Student: The target is a DUF6634 family protein from Thioclava, with this sequence: MAETRGVFEIVSFEDWIISLSTSTPSIEDLADAPLLQRWCPIKESGVPFVFGQVSGHPHLREGARIRTSPLMNMQPAKGWTRSCNRFYKLGERDDGFLAELRKDGRLAPSAHRLDPFY

The starting binder is an antibody Fv: VH: EVQLVESGGGLVQPGGSLRLSCAASGFTDKRVYMNWVRQAPGKGLEWVSYIISLNGSTYYADSVKGRFTISRDNAKNSLYLQMNSLRAEDTAVYYCARTPIYDFFIDYVDDDNYWGQGTLVTVSS VL: DIVMTQSPLSLPVTPGEPASISCRSSQSVRDIFGLLFLDWYLQKPGQSPQLLIYLGSLRDSGVPDRFSGSGSGTDFTLKISRVEAEDVGVYYCMQSLNGFTFGQGTRLEIK

Predicted starting complex, target first:
Amino acid sequence: MAETRGVFEIVSFEDWIISLSTSTPSIEDLADAPLLQRWCPIKESGVPFVFGQVSGHPHLREGARIRTSPLMNMQPAKGWTRSCNRFYKLGERDDGFLAELRKDGRLAPSAHRLDPFY
Amino acid sequence: EVQLVESGGGLVQPGGSLRLSCAASGFTDKRVYMNWVRQAPGKGLEWVSYIISLNGSTYYADSVKGRFTISRDNAKNSLYLQMNSLRAEDTAVYYCARTPIYDFFIDYVDDDNYWGQGTLVTVSS
Amino acid sequence: DIVMTQSPLSLPVTPGEPASISCRSSQSVRDIFGLLFLDWYLQKPGQSPQLLIYLGSLRDSGVPDRFSGSGSGTDFTLKISRVEAEDVGVYYCMQSLNGFTFGQGTRLEIK
């Protein structure tokens, strides 16, 4: 179970999820956030994710194709999303990416595009 | 281009020591397992050890605990396996492998599984 | 340790026919969030192992769509819809939930 960064007490898992889902990023949060390009929001077994190509990730290589951790908030009109781990800046959406991933067997059979998600 | 190249295998007597190396190139990320996996002649695959690149945590198969030590040199992007008190049953091809860490709450790269060509270790009198 | 048991250990197949390989774990390899820590590897003659399927059902990059993985709990299946000559080799299931443990291998041969 992940702990909320910047909070000195451990909260319940449910309270932690609610806190993440209501979070709005600061200017500093977005400046530090990695960027997802060619992104597509998906749902697998009831859980929402984003697939995309990332830059500026603290632990992953530039341009890697990733699946984010579960999404807690999605604000495409504002240019960002929040996963369990972090905020992401959003670049250009590419819904064709889902078709590529499915053709290549990179999605669970139950995965499908989330639409509308904002 | 991503590559893993093992070296340091050879012939050694029982009770001896040997150090294997794995040179990694084309990798920049640090949230992976780096593994040693061995295969005795004519036998199946056996996992030996891993180290988590990001935090240095190590894990060993029971068959090698206390005799083998896995380590990494971050500056050289290299993985090592120090093998002490070698036994005949340690005779195998030893593979270096990089594998992703999957977790429900972690972002993961979906194309991050790589294996070297293997290096032969023979423990014989 | 989680024990992985494969069957059959030897699988002769006529080219163009389907093939199915079973793997059973001594305890569940699914974590509390539902991720299935079960991979399938192929080792072709004279080569290093290569990943085919990860997290139970996902194909690694470049793996043909004739390969599929399925299963839940402790029982898993790798299917090849139409075996080709290049599919010859030894297939291993592997769990990665708690340590890494391989099955004993299934040798696929063209008959």

Where do they meet?

Tutor: Mostly along target loops and a strand, including H57 to R61, A64 to P70, C84 to Y88 and K103 to L107. Heavy-chain CDR-H3 runs along the strand around target R67, CDR-H1 sits by target H59, and light-chain CDR-L2 meets the loop around target R106. Numbering is sequential along each chain. All the structures and binding effects we discuss are predicted rather than measured.

Student: Taking the starting design as the reference, what does heavy-chain K30->L do in CDR-H1?

Tutor: It is computed to be favorable, and becomes the reference. The lysine makes a backbone hydrogen bond with target H59, whereas the leucine rests against target L60. That nonpolar contact may outweigh the accompanying loss of heavy-chain D29's salt bridge to target R61.

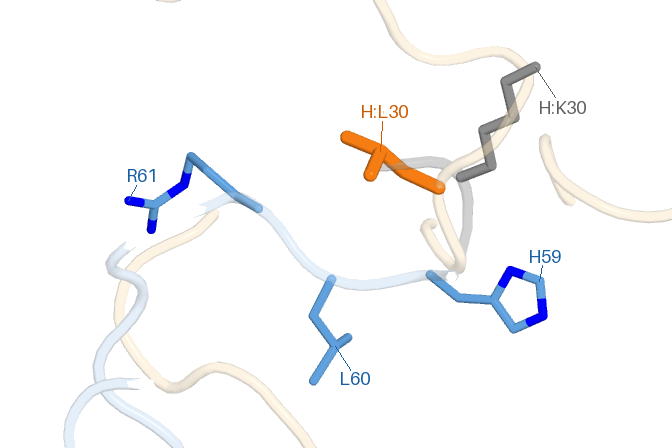
Heavy-chain K30->L is shown with the old side chain in gray, the new one in orange, and target H59, L60 and R61 in blue. Only one of the repeated predictions is pictured each time, with dashes for its possible hydrogen bonds; a bond that most other predictions lack is treated as absent in the text.

Student: What about heavy-chain I106->L, in CDR-H3?

Tutor: The predicted effect is about neutral, so the reference stays. Both residues hydrogen-bond to target R67 through their backbone. Heavy-chain F27 and D29 gain contacts with target R61, without a clear net benefit.

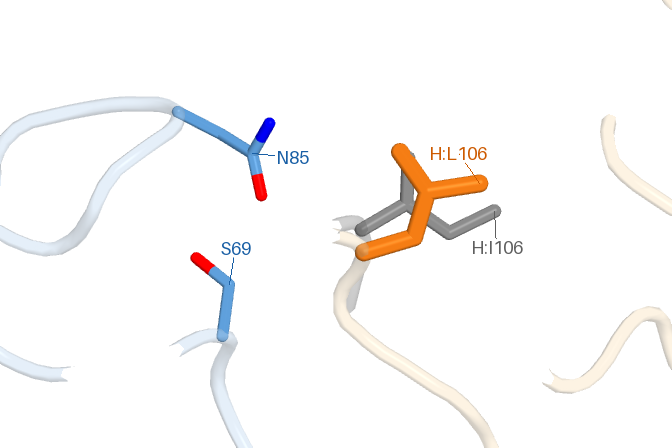
Heavy-chain I106->L appears beside target S69 and N85.

Student: And light-chain R59->Y, in CDR-L2?

Tutor: That is computed to be strongly unfavorable, and is dropped. The arginine hydrogen-bonds to the backbone of target K103, while its own backbone bonds to target G105 and R106. The variant cannot be placed reliably on the target, so we can only infer that arginine's long, flexible hydrogen-bond donor suits this loop better than a ring.

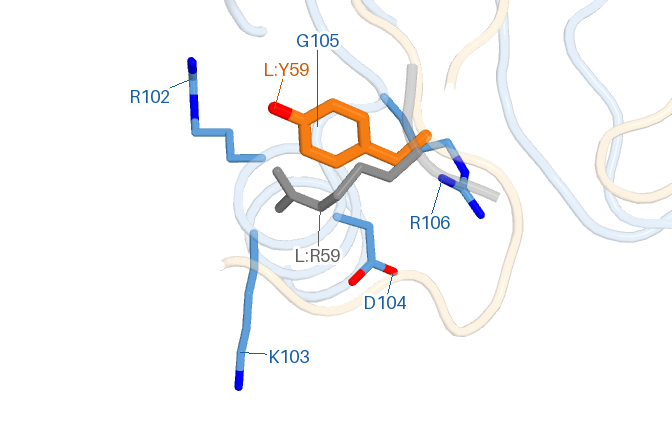
Light-chain R59->Y is drawn with target R102 through R106.

Student: How does heavy-chain F105->H fare together with light-chain S61->G?

Tutor: The pair has a large negative predicted effect, and neither edit is kept. Heavy-chain F105 lies against target F13 and C84 and makes a backbone hydrogen bond to N85; light-chain S61 only grazes target R106. No dependable model of the new complex emerges. A more polar ring could spoil the hydrophobic packing, but this step cannot separate the edits.

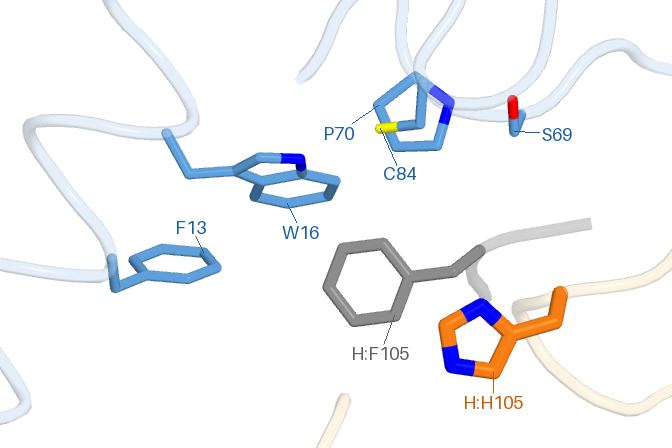
Heavy-chain F105->H is overlaid on the earlier design's pose, near target F13, W16, S69, P70 and C84.

Student: What happens with heavy-chain Y108->L plus light-chain S57->D?

Tutor: They are computed to be highly unfavorable, so the reference stands. Heavy-chain Y108 leans on target R67 and pairs with its backbone, while light-chain S57 just brushes target G105. The variant's position is too uncertain to describe contacts. Losing a flat ring against arginine might matter, as might the added charge.

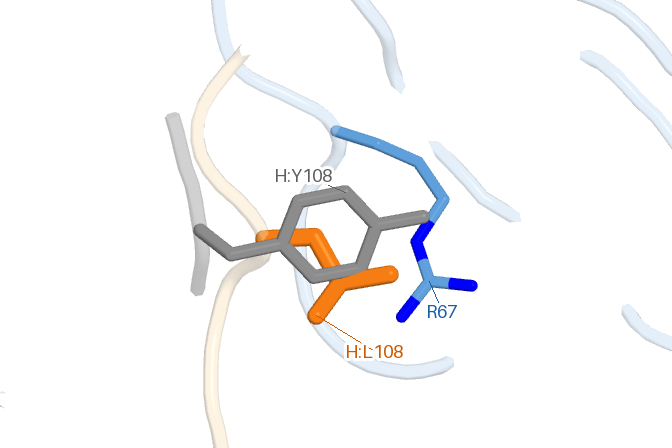
Heavy-chain Y108->L is shown next to target R67.

Student: And heavy-chain R31->Y with heavy-chain S53->V?

Tutor: The predicted effect is positive, and both enter the reference. Heavy-chain R31 contacts target H59 but sits near target R86, another positive charge. Tyrosine nestles against target H57, H59 and L60 and hydrogen-bonds to H59 and R86, plausibly replacing repulsion with a good fit. Heavy-chain D29 also regains its salt bridge to target R61. Heavy-chain position 53, in CDR-H2, has no consistent target contact either way, though this step cannot rule out its contribution.

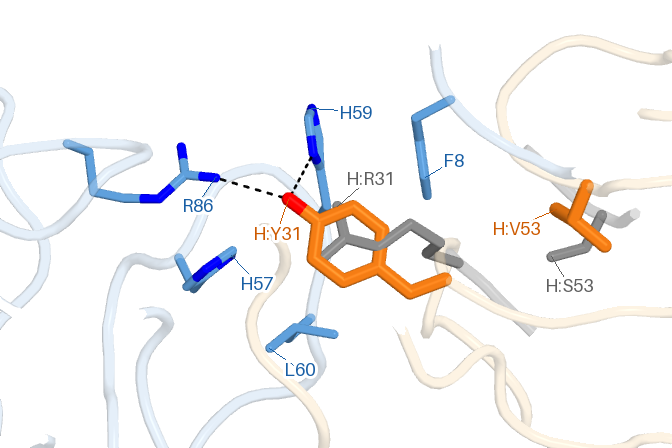
Heavy-chain R31->Y and S53->V appear with target F8, H57, H59, L60 and R86.

Student: What comes of pairing heavy-chain Y31->N with heavy-chain V109->W?

Tutor: This step is computed to be unfavorable, and is set aside. Asparagine holds none of tyrosine's contacts steadily. In CDR-H3, valine lightly touches target R61, A64, R65 and I66; tryptophan meets target L60 instead, and heavy-chain D110 loses its backbone hydrogen bond to target R61. Either edit could be responsible.

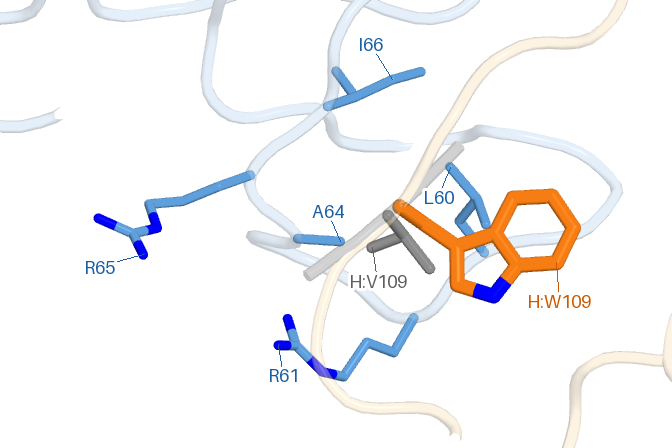
Heavy-chain V109->W is drawn among target L60, R61, A64, R65 and I66.

Student: How about heavy-chain D29->H?

Tutor: Its predicted effect is negative, so aspartate stays. Aspartate contacts target L60 and R61, with a salt bridge to R61 and a hydrogen bond to its backbone. Histidine keeps only the L60 contact, and neighboring heavy-chain L30 and Y31 lose contacts too. The negative charge seems to help seat this loop.

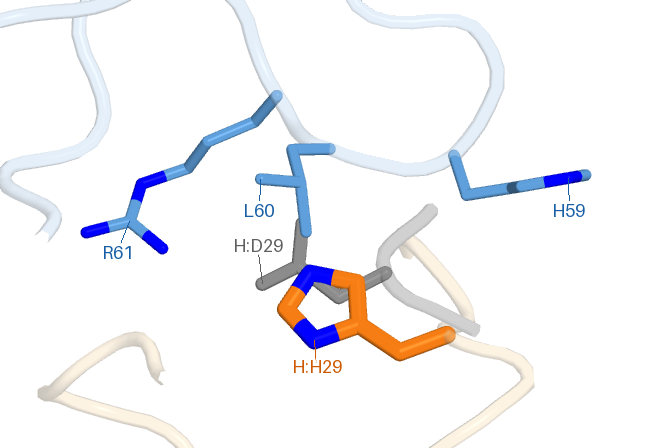
Heavy-chain D29->H is shown beside target H59, L60 and R61.

Student: What does light-chain L58->N do?

Tutor: The predicted effect is strongly negative, and leucine is retained. It sits against target R106 and L107, whereas the asparagine variant has no trustworthy placement. A polar amide is probably a poor substitute against target L107's hydrocarbon side chain.

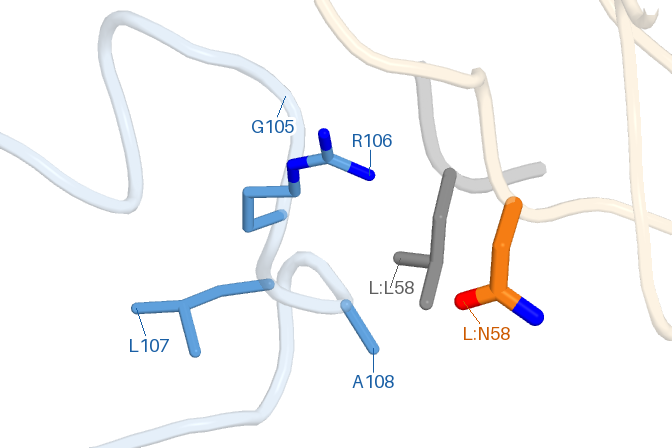
Light-chain L58->N appears with target G105, R106, L107 and A108.

Student: And heavy-chain V109->L?

Tutor: It is computed to be very unfavorable, leaving the reference unchanged. Like tryptophan, leucine trades valine's glancing contacts for target L60, and heavy-chain D110 again loses its backbone bond to target R61. Larger side chains may displace the loop, though the contacts do not fully explain so large a penalty.

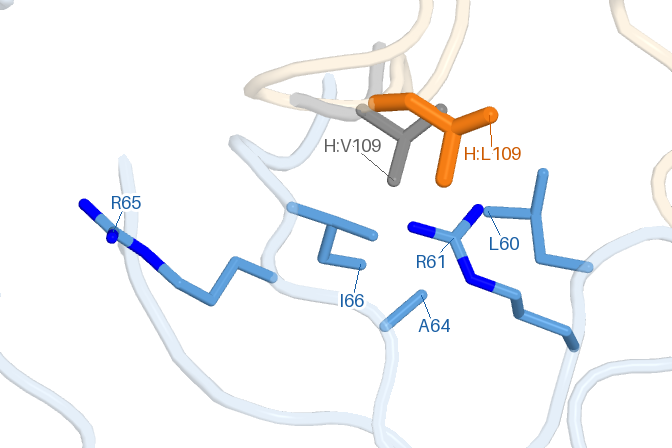
Heavy-chain V109->L is drawn with target L60, R61, A64, R65 and I66.

Student: What follows from heavy-chain Y108->F?

Tutor: A positive predicted effect, and a new reference. Phenylalanine preserves both the packing and the backbone pairing with target R67, so the hydroxyl appears dispensable. Elsewhere, heavy-chain Y102 gains a backbone hydrogen bond to target R5, heavy-chain I106 meets target I10, and heavy-chain D112 forms a salt bridge with target R61, while heavy-chain F105 leaves target F13. The benefit may therefore be indirect.

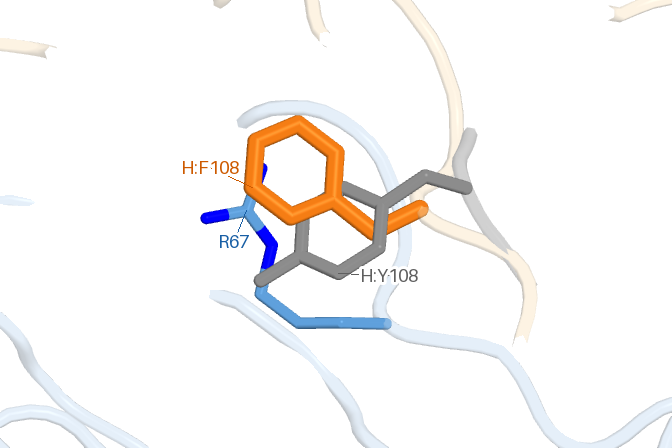
Heavy-chain Y108->F is shown against target R67.

Student: How does heavy-chain D29->N compare?

Tutor: It is computed to be unfavorable, and is not kept. Asparagine still touches target L60 but loses aspartate's interactions with target R61, and several contacts shift elsewhere. Since the two side chains are similar in size, this points to charge, as the histidine result does.

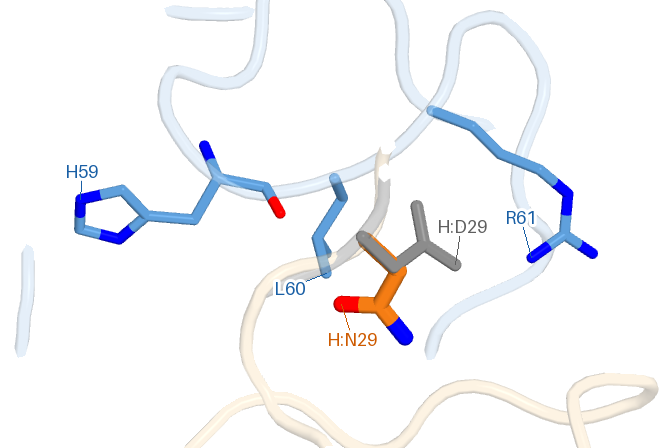
Heavy-chain D29->N appears near target H59, L60 and R61.

Student: What about heavy-chain Y31->R?

Tutor: The predicted effect is large and negative, so tyrosine remains. Arginine still hydrogen-bonds to target H59, but gives up the ring's packing against target H57, H59 and L60 and returns a positive charge beside target R86. Heavy-chain V53 is unchanged, so this step shows that position 31 matters in its own right.

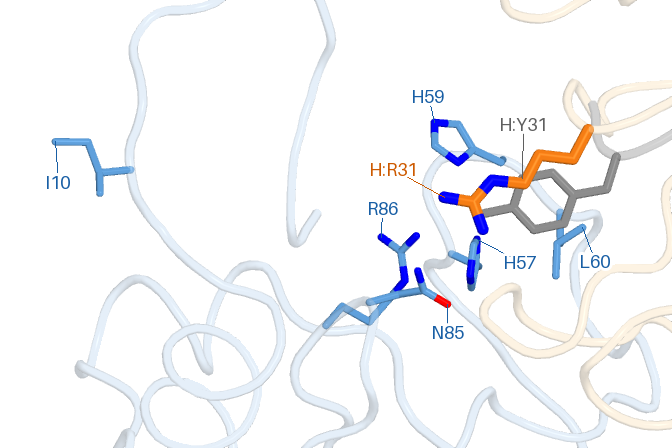
Heavy-chain Y31->R is drawn with target I10, H57, H59, L60, N85 and R86.

Student: And heavy-chain I106->L on the present reference?

Tutor: Here it is computed to be favorable, and is carried forward. Isoleucine rests on target I10; leucine only skims target R67, T68, S69 and N85. Heavy-chain V109 gains packing against target I66, while contacts with target R5 disappear. These changes do not clearly explain the gain. The same edit is about neutral on the earlier reference, so its value seems to depend on the surrounding sequence.

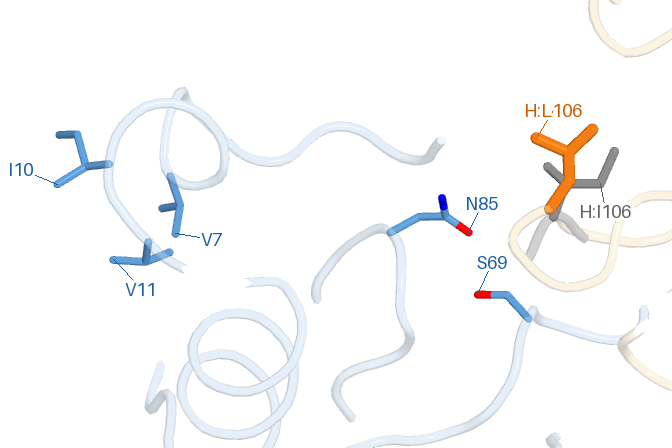
Heavy-chain I106->L is shown among target V7, I10, V11, S69 and N85.

Student: Which design is best overall?

Tutor: The one carrying heavy-chain K30->L, R31->Y, S53->V, I106->L and Y108->F, with the light chain unchanged. Its predicted binding is far better than the starting design's, and its interface is modelled with confidence. Its sequence is: VH: EVQLVESGGGLVQPGGSLRLSCAASGFTDLYVYMNWVRQAPGKGLEWVSYIIVLNGSTYYADSVKGRFTISRDNAKNSLYLQMNSLRAEDTAVYYCARTPIYDFFLDFVDDDNYWGQGTLVTVSS VL: DIVMTQSPLSLPVTPGEPASISCRSSQSVRDIFGLLFLDWYLQKPGQSPQLLIYLGSLRDSGVPDRFSGSGSGTDFTLKISRVEAEDVGVYYCMQSLNGFTFGQGTRLEIK

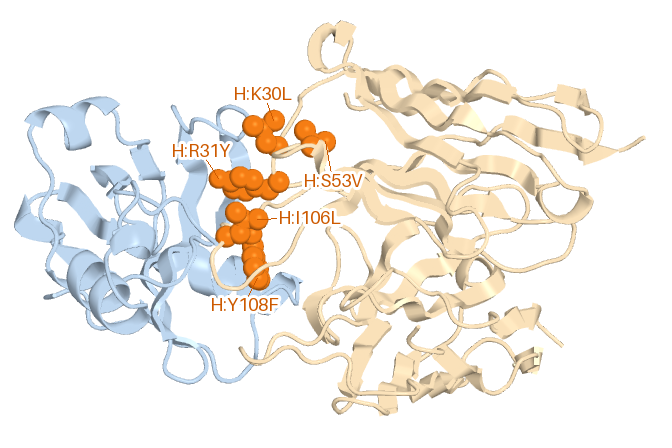
The whole final complex is shown with the target in pale blue, the binder in pale orange, and side chains that differ from the start as orange spheres.

Student: So what does this target want from a binder?

Tutor: In heavy-chain CDR-H1, the predictions favor a negative charge at 29 for target R61, leucine over lysine at 30, and tyrosine at 31 to pack and hydrogen-bond around target H59 and R86.

In heavy-chain CDR-H3, they favor phenylalanine at 108 against target R67, compact valine at 109 and, in that setting, leucine at 106. Heavy-chain F104 and F105 supply hydrophobic packing, D107 supplies hydrogen bonds, and D110 to D112 pair with target R106 and R61, although no step isolates these residues. In the light chain, the predictions favor nonpolar L58 against target L107, and R59 bonding to the neighboring target backbone.

They argue against a positive charge at heavy-chain 31, losing the charge at heavy-chain 29, extra bulk at heavy-chain 109, a polar amide at light-chain 58 and tyrosine at light-chain 59.